The target is a VbhA antitoxin domain-containing protein from Hymenobacter, or one domain of it: MPYSSFLTPPAGLSPEQHQQWTRRQYVAECAIDFLAAKDQSLNDSVLAHLQDYVSGEASLGQAIGRLVDYFARESGAGHQPLAS

The starting binder is a nanobody, numbered sequentially along the chain, as is the target: EVQLVESGGGLVQPGGSLTLSCAASGFTDDIVVMAWYRQAPGKKRELVAGVLGDRFTYYMDSVKGRFTISRDNAKNSVYLQMNSLRAEDTAVYYCAANAVLPSPSRRDYWGQGTLVTVSS

This is the structural model for those sequences.
């Protein structure tokens, strides 16, 4: 299943940089698949936090922490429907 | 070679407890997801509990408050503490790392399974 939600690697990356981008994208796609399997919303905010990791601008721990914080706010504030 | 080895399954009475363990070895990539799945006879395999990174846990509704997933980074291990066990928890439990059902074209890693039987 192709995941076209992430940016294409920029032109001009060294082979090493391209390899790191590809490895981080694979890891991020595993996270997306986990979230999708549990019917978690995959909106722009979720994808942006993971894109930061793919691009090397955030560590995996930073990206996951931001996702945890994001979902905690959504669960507590805006996604309390009639079902608990 | 990547290996996932489950242990801790067995026969237990309703209301009892078990701790499942899964030891991962041979990984060179980041493990972003570790999870427990289960499959009862005649049923589809279902996600029981998972941890994304070291902090984001998820549980299926029927096990919330009874099961706790945790991860030990020093040992590359994930655990499932199962309390207040019920007959409907009877299943083969599988450990998974970076795995999503059904995505065999990814580098999904699965253990062999450990049987949990809850019976009086």
């Amino acid at each position: 299943m192709p995941y076209s939600s992430f940016l294409t690697p920029p032109a001009g990356l060294s082979p090493e940089q391209h390899q790191q981008w590809t490895r981080r994208q694979y890891v991020a796609e595993c996270a997306i698949d986990f979230l999708a399997a549990k019917d978690q919303s995959l909106n722009d905010s979720v994808l942006a936090h993971l894109q930061d990791y793919v691009s090397g601008e955030a560590s995996l721990g930073q990206a996951i922490g931001r996702l945890v914080d994001y979902f905690a706010r959504e669960s507590g504030a805006g996604h309390q429907p009639l079902a608990s | 070679e990547v290996q996932l080895v489950e242990s801790g399954g067995g026969l237990v009475q309703p209301g009892g407890s078990l701790t499942l363990s899964c030891a991962a070895s041979g990984f060179t990539d980041d493990i972003v997801v570790m999870a427990w799945y289960r499959q009862a006879p005649g049923k589809k395999r279902e996600l029981v509990a998972g941890v994304l990174g070291d902090r984001f846990t998820y549980y299926m509704d029927s096990v919330k408050g009874r099961f706790t997933i945790s991860r030990d980074n020093a040992k590359n291990s994930v655990y499932l503490q199962m309390n207040s066990l019920r007959a409907e928890d009877t299943a083969v439990y599988y450990c998974a790392a970076n795995a999503v059902l059904p995505s065999p074209s990814r580098r999904d890693y699965w253990g062999q399974g450990t049987l949990v039987t809850v019976s009086s």

The site is largely helical, with a hydrophobic patch that includes target Val27, Ala31, Phe34, Leu35, Ile64, Val68 and Phe71, alongside charged Arg23, Asp33 and Lys38. All three of the nanobody's binding loops, CDR1 to CDR3, reach it. Structures and outcomes alike are computed, and none has been confirmed by experiment.

What does F56L, in CDR2, do to the starting design?

Prediction: It is expected to enhance affinity and becomes the best design so far. Binder Phe56 lies against target Leu35, Val68 and Phe71, whereas leucine keeps only Phe71. Lost contacts do not explain a gain, though a smaller, more flexible hydrophobic side chain may fit more easily.

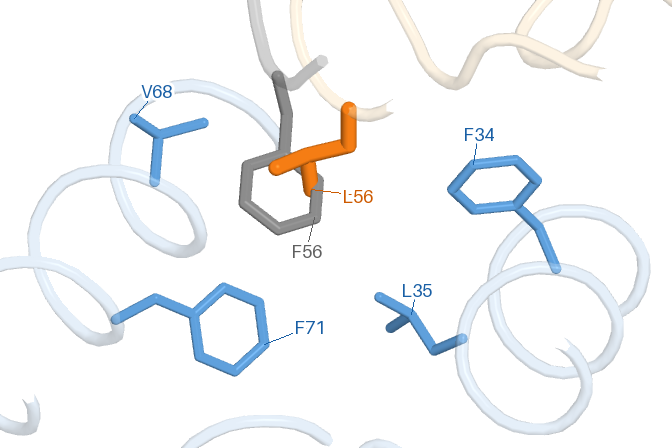
F56L is shown with the old side chain gray, the new one orange, and target Phe34, Leu35, Val68 and Phe71 blue. Throughout, dashed lines are the polar contacts of just the one model drawn; only those that persist from model to model count as bonds in the text.

What happens when D30L removes a charge from CDR1?

Prediction: The variant scores below the best design so far and is dropped. Binder Asp30 touches target Val27 and Leu60 and hydrogen-bonds to Tyr53, while leucine retains only Leu60. Binder Leu101 gains a contact with target Ala37, apparently too little to compensate.

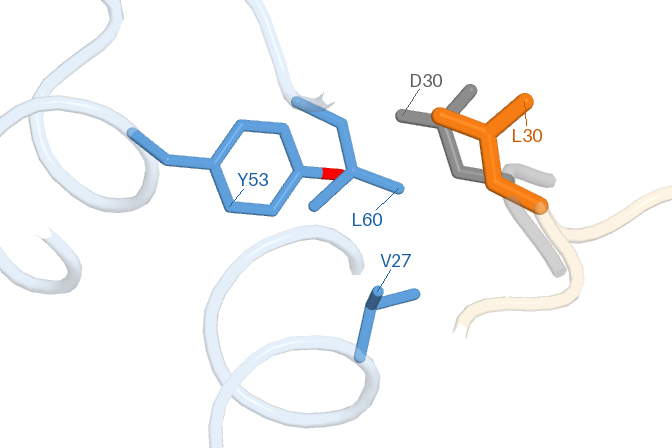
D30L appears with target Val27, Tyr53 and Leu60.

How does V32L, a longer hydrophobic side chain in CDR1, fare?

Prediction: It is predicted to bind far more weakly, so valine stays. Binder Val32 nestles against target Val27, Leu60 and Ile64, but with leucine the nanobody cannot be placed reliably. The space may suit only a compact side chain.

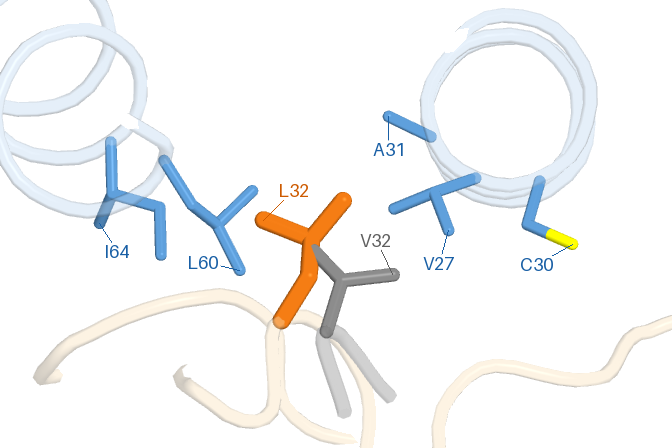
V32L is shown among target Val27, Cys30, Ala31, Leu60 and Ile64.

What follows from L52H + T57S + V100S, spanning CDR2 and CDR3?

Prediction: This variant underperforms badly in silico and is set aside. Beforehand, binder Leu52 contacts target Ala31, Phe34, Leu35 and Ile64, the binder's Thr57 has a backbone hydrogen bond with target Lys38, and binder Val100 meets target Asp33 and Phe34. Afterwards no dependable complex emerges. Making two hydrophobic contact residues polar is a plausible cause, but no mutation is isolated.

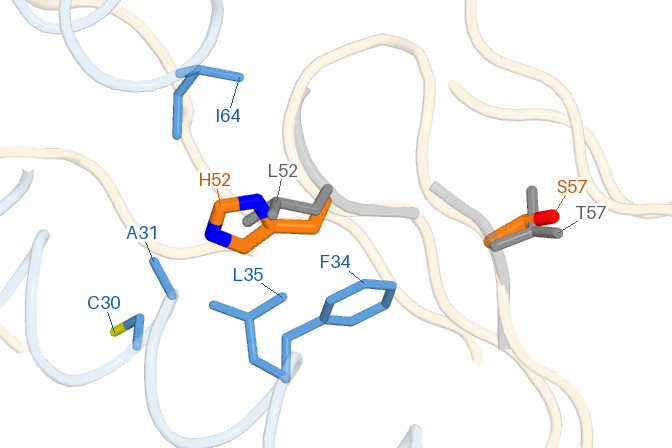
L52H + T57S is laid onto the earlier design's pose, near target Ala31, Phe34, Leu35 and Ile64.

Where does Y58Q + A99V + R107Y, in the same two loops, rank?

Prediction: It scores above the best design so far, and all three mutations are carried forward with F56L. Binder Gln58 keeps tyrosine's contacts with target Phe34 and Lys38 but loses Ala37. Binder position 99 has no consistent contact either way. Binder Arg107 touches target Tyr26 and sits close to the likewise positive Arg23, whereas its replacement has no stable partner. Relief of that repulsion may help, although the credit cannot be divided.

The interface also rearranges. Binder Asp30 now pairs with target Arg23, binder Val100 moves to target Tyr26 and Val27, and binder Leu56 reaches target Leu67, Val68 and Phe71.

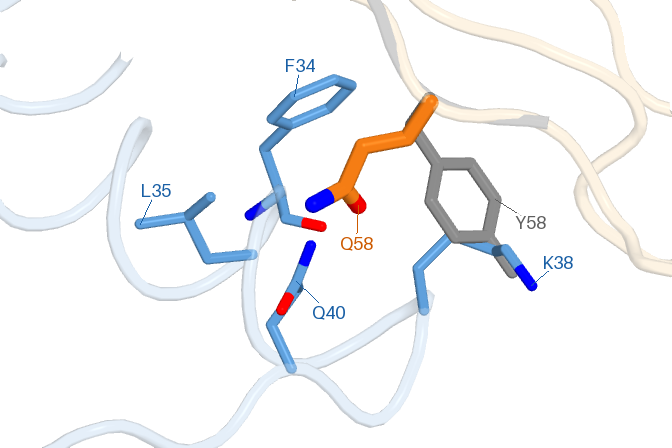
Y58Q is shown with target Phe34, Leu35, Lys38 and Gln40, the old binder laid onto the new pose.

What is the effect of V100D in CDR3?

Prediction: A large drop in affinity is expected, and valine is retained. Binder Val100 rests on target Tyr26 and Val27 and has a backbone hydrogen bond with Arg23. Aspartate leaves the binding mode uncertain, perhaps because burying a charge against those hydrophobic surfaces costs more than the nearby arginine repays.

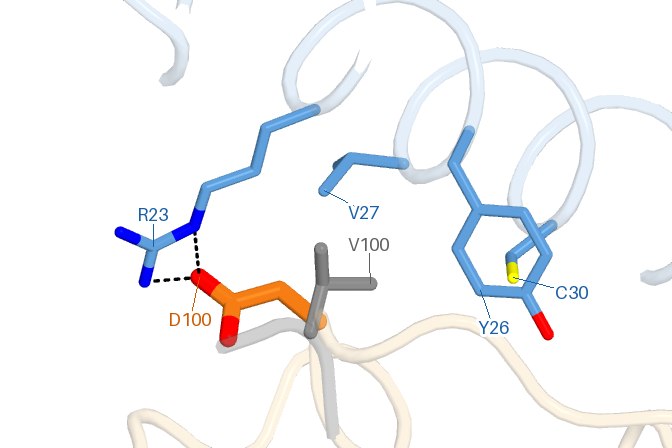
V100D appears beside target Arg23, Tyr26, Val27 and Cys30.

How does D30Y + L56V + S103Q, one mutation per loop, compare?

Prediction: It scores far below the best design so far and is not kept. Binder Tyr30 trades the salt bridge with target Arg23 for contact with Val27. Binder Val56 meets target Lys38 instead of Leu67, Val68 and Phe71, and binder Gln103 loses serine's faint touch on target Gln19. Either of the first two losses could account for much of the decline.

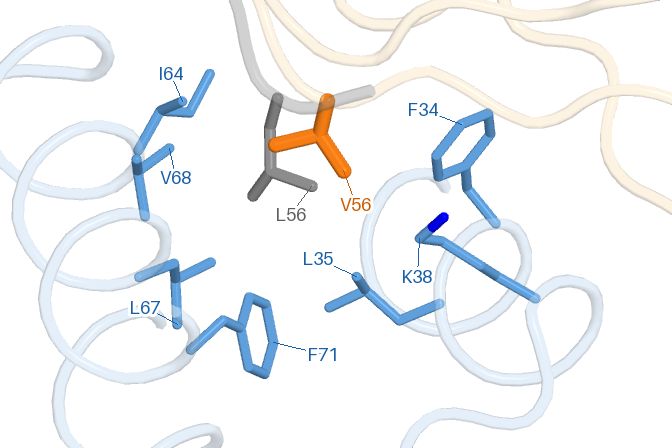
L56V is shown with target Lys38, Leu67, Val68 and Phe71.

What does V32I + D54F + L56G do in CDR1 and CDR2?

Prediction: The set is predicted to impair binding severely and is discarded. In the best design so far, binder Val32 touches target Val27 and Cys30, binder Asp54 has no lasting contact, and binder Leu56 covers target Leu67, Val68 and Phe71. The variant finds no convincing placement. Glycine has no side chain to cover that patch and isoleucine may crowd its neighbours, but these effects are inseparable here.

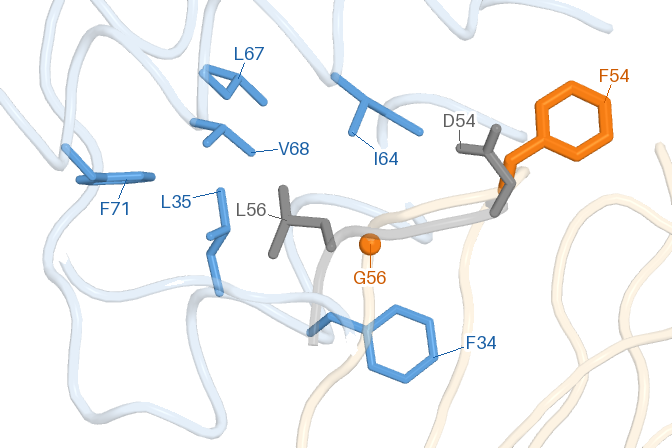
L56G + D54F appears near target Ile64, Leu67, Val68 and Phe71.

And what of R55G + L56F + S103T, in CDR2 and CDR3?

Prediction: Much weaker binding is predicted, so none is adopted. Binder Arg55 skims target Gly61, Ile64, Gly65 and Val68, contacts that glycine lacks. The nanobody also docks differently: its Phe56 lands on target Arg23, Tyr26 and Val27, away from leucine's patch, and its residue 103 moves from target Gln19 to Ser4. The combination may destabilize the previous arrangement.

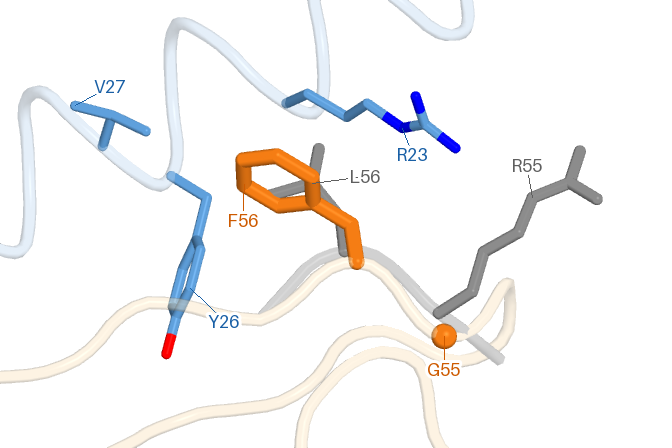
L56F + R55G is shown with target Arg23, Tyr26 and Val27, the old binder laid onto the new pose.

How does the related set L56F + N98T + S103T perform?

Prediction: It underperforms by a wide margin in silico and is left behind. Binder Asn98 and Ser103 only graze target Cys30 and Gln19, respectively, while binder Leu56 is well seated. The new complex is too uncertain to read. Phenylalanine is a reasonable suspect, since leucine outranks it as a single mutation, but the threonines may contribute.

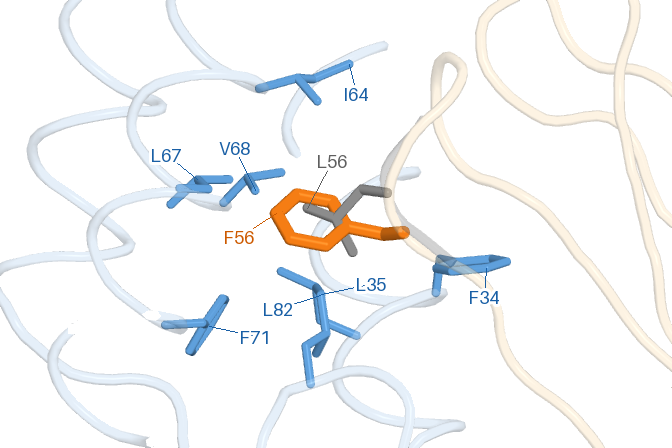
L56F appears among target Phe34, Leu35, Leu67, Val68 and Phe71.

What comes of Q58L in CDR2 together with L101S + R106K in CDR3?

Prediction: These mutations are expected to reduce affinity sharply and are not retained. Binder Gln58 contacts target Phe34 and Lys38, and binder Leu101 has a backbone hydrogen bond with target Arg23. Binder Arg106 lies along target Tyr26 and Cys30 and forms a salt bridge with Asp33. The variant has no trustworthy docked structure. Lysine preserves the charge but lacks arginine's flat, hydrogen-bonding tip, which is one possible cause among three.

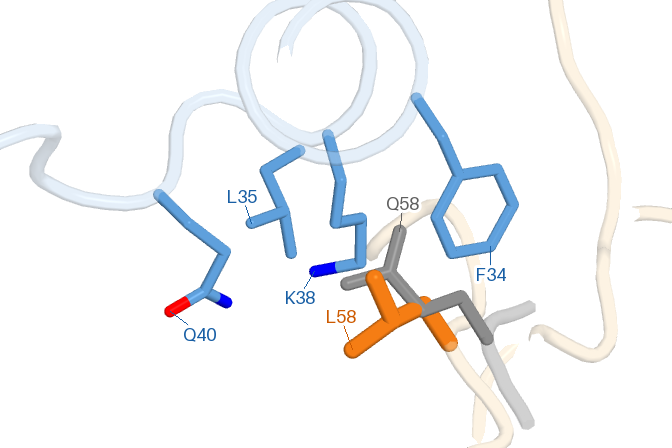
Q58L is shown beside target Phe34, Leu35, Lys38 and Gln40.

What if P104G alters the CDR3 backbone?

Prediction: The variant is predicted to bind more weakly, and proline stays. Binder Pro104 sits against target Gln19, Thr22, Arg23 and Tyr26, whereas glycine merely brushes Tyr26. Proline probably supplies both a contact surface and a restraint on loop shape.

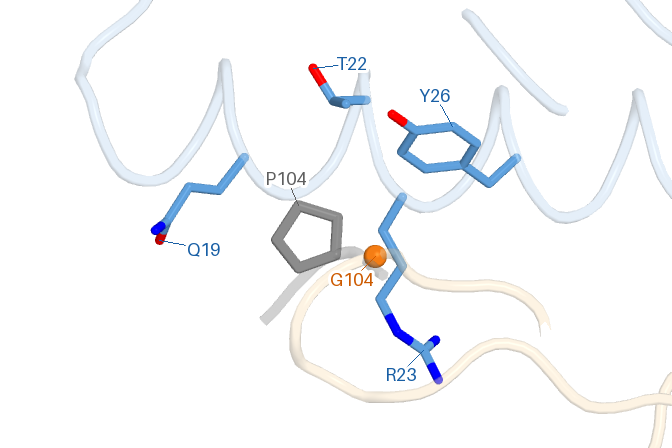
P104G appears with target Gln19, Thr22, Arg23 and Tyr26.

Where does V32G + L52V + S103D, across all three loops, land?

Prediction: It scores far below the best design so far, which stands. Binder Val32 contacts target Val27 and Cys30, binder Leu52 contacts target Ala31, Phe34 and Ile64, and binder Ser103 scarcely reaches target Gln19. After mutation, no clear binding mode remains. Shrinking two central side chains may hollow out the interface, though the added charge could also matter.

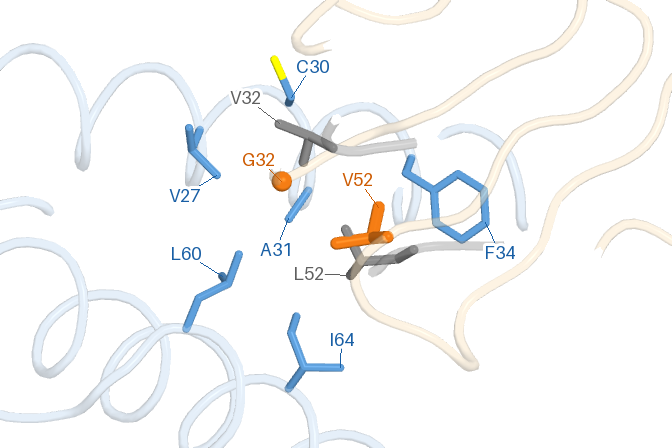
L52V + V32G is shown near target Val27, Cys30, Ala31, Phe34 and Ile64.

How does L52F, an aromatic ring in CDR2, compare?

Prediction: Computed binding is about unchanged, and leucine is kept. Binder Phe52 preserves the contacts with target Ala31, Phe34 and Ile64 and adds Val27, Cys30 and Leu60. There seems to be room for a larger hydrophobic group, but touching more residues brings no evident advantage.

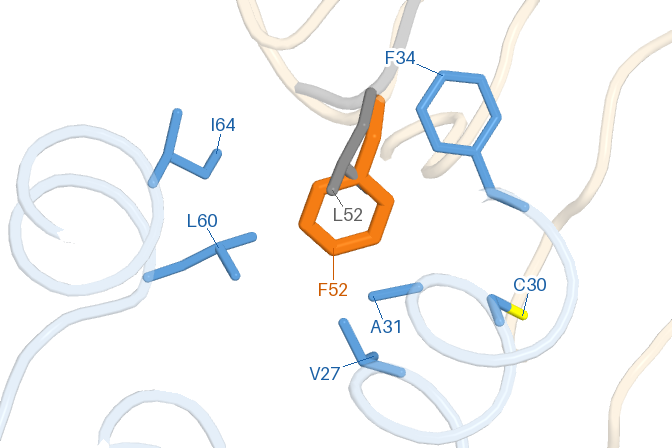
L52F appears among target Val27, Cys30, Ala31, Phe34, Leu60 and Ile64.

What does P104Y, an aromatic ring in CDR3, do?

Prediction: It is predicted to impair binding greatly and is dropped. Binder Tyr104 keeps all of proline's partners and adds a hydrogen bond to target Gln19, while binder Val100 gains packing against target Arg23. The contacts do not explain this result. Since glycine also loses, proline's hold on the backbone may be what counts.

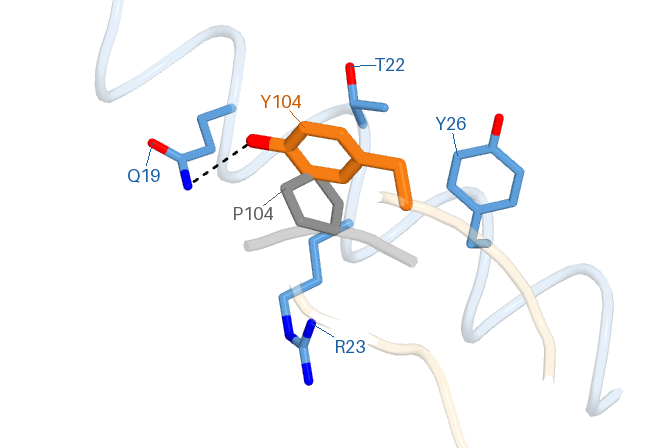
P104Y is shown against target Gln19, Thr22, Arg23 and Tyr26.

What results from R55Q + L56T + V100E, in CDR2 and CDR3?

Prediction: Affinity is expected to fall steeply, so the variant goes no further. It replaces the binder's lightly engaged Arg55, its Leu56 on target Leu67, Val68 and Phe71, and its Val100 on target Tyr26 and Val27. No reliable geometry is obtained. The result echoes V100D and suggests that these surfaces disfavor polar replacements, without singling one out.

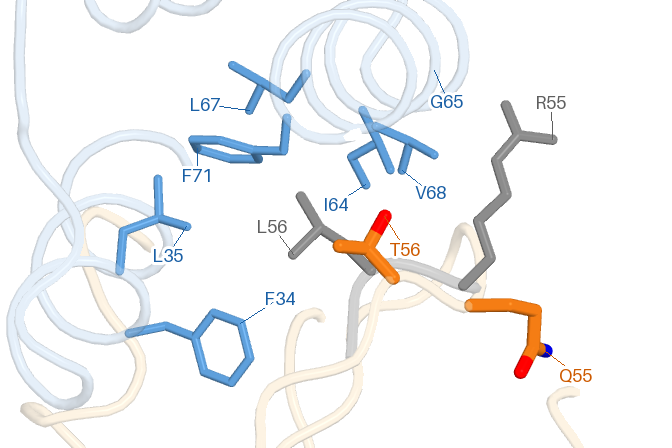
L56T + R55Q is laid onto the earlier design's pose, near target Ile64, Gly65, Leu67, Val68 and Phe71.

How does Q58W + L101Q + R106E, in those same loops, fare?

Prediction: It underperforms heavily in silico and is set aside. The nanobody's position becomes uncertain, so the old residues' contacts, including those with target Phe34, Lys38, Arg23 and Asp33, cannot be traced. Binder Glu106 would put a negative charge where arginine pairs with target Asp33, a likely penalty, though not one tested alone.

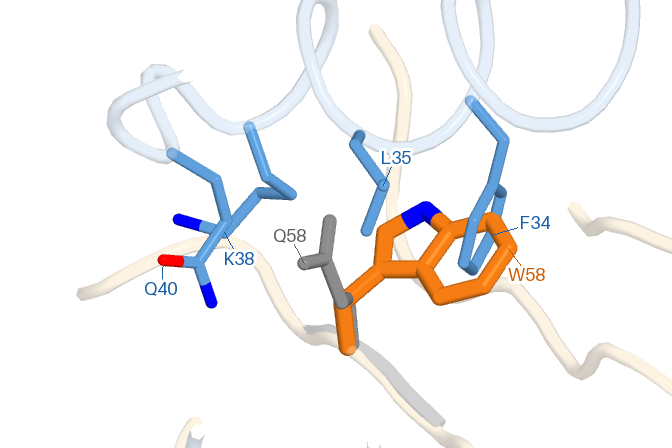
Q58W is laid onto the earlier design's pose, beside target Phe34, Leu35, Lys38 and Gln40.

What happens with G50Y in CDR2?

Prediction: The variant is predicted to bind far more weakly, and glycine remains. Binder Gly50 just reaches target Phe34, and tyrosine yields no well-defined complex. The absence of a side chain may be what leaves room for the target's ring.

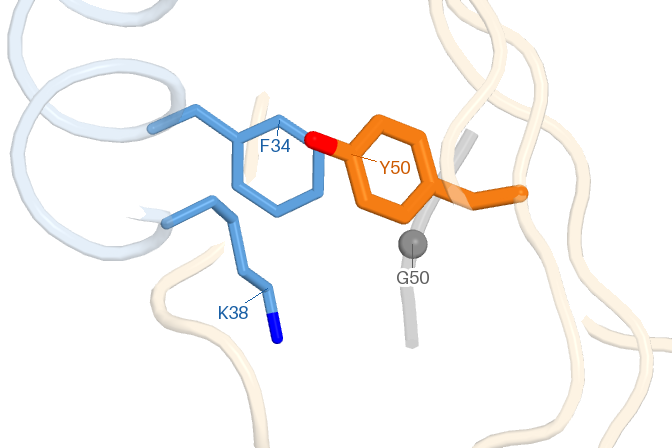
G50Y appears with target Phe34 and Lys38.

The best design overall carries F56L + Y58Q + A99V + R107Y: EVQLVESGGGLVQPGGSLTLSCAASGFTDDIVVMAWYRQAPGKKRELVAGVLGDRLTQYMDSVKGRFTISRDNAKNSVYLQMNSLRAEDTAVYYCAANVVLPSPSRYDYWGQGTLVTVSS

It scores far above the starting design, and its interface is predicted with moderate confidence.

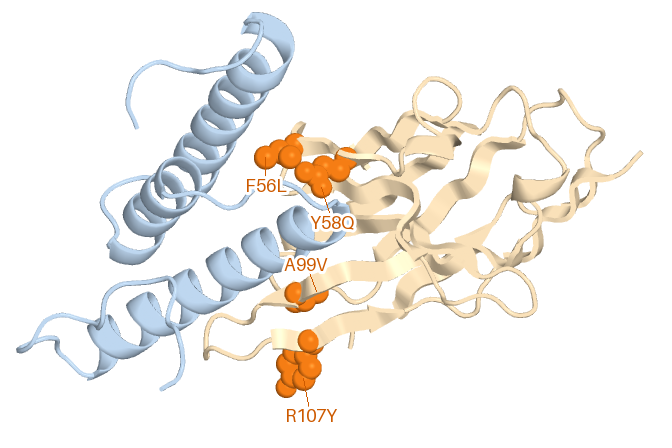
The final complex shows the target in pale blue and the binder in pale orange, with side chains that differ from the start as orange spheres.

Against this target, the predictions favor a hydrophobic centre of well-matched sizes. The binder does best with compact Val32 against target Val27 and Cys30, leucine or phenylalanine at position 52 against target Ala31, Phe34 and Ile64, and Leu56 against target Leu67, Val68 and Phe71. Binder Val33, Gly50 and Gln58 surround target Phe34, while binder Leu47, Gln58 and Tyr59 engage target Lys38.

In CDR3, they favor nonpolar Val100 and rigid Pro104 beside target Tyr26. Complementary charges complete the modelled interface, with binder Asp30 facing target Arg23 and binder Arg106 facing target Asp33.

Single mutations argue against bulk at binder position 50, a longer side chain at 32, an acid at 100, leucine at 30, and replacing Pro104. With less certainty, the combined mutations argue against small or polar residues at 56, replacing Arg106, and a positive charge at 107 near target Arg23. Extra contacts alone are a poor guide to tighter predicted binding.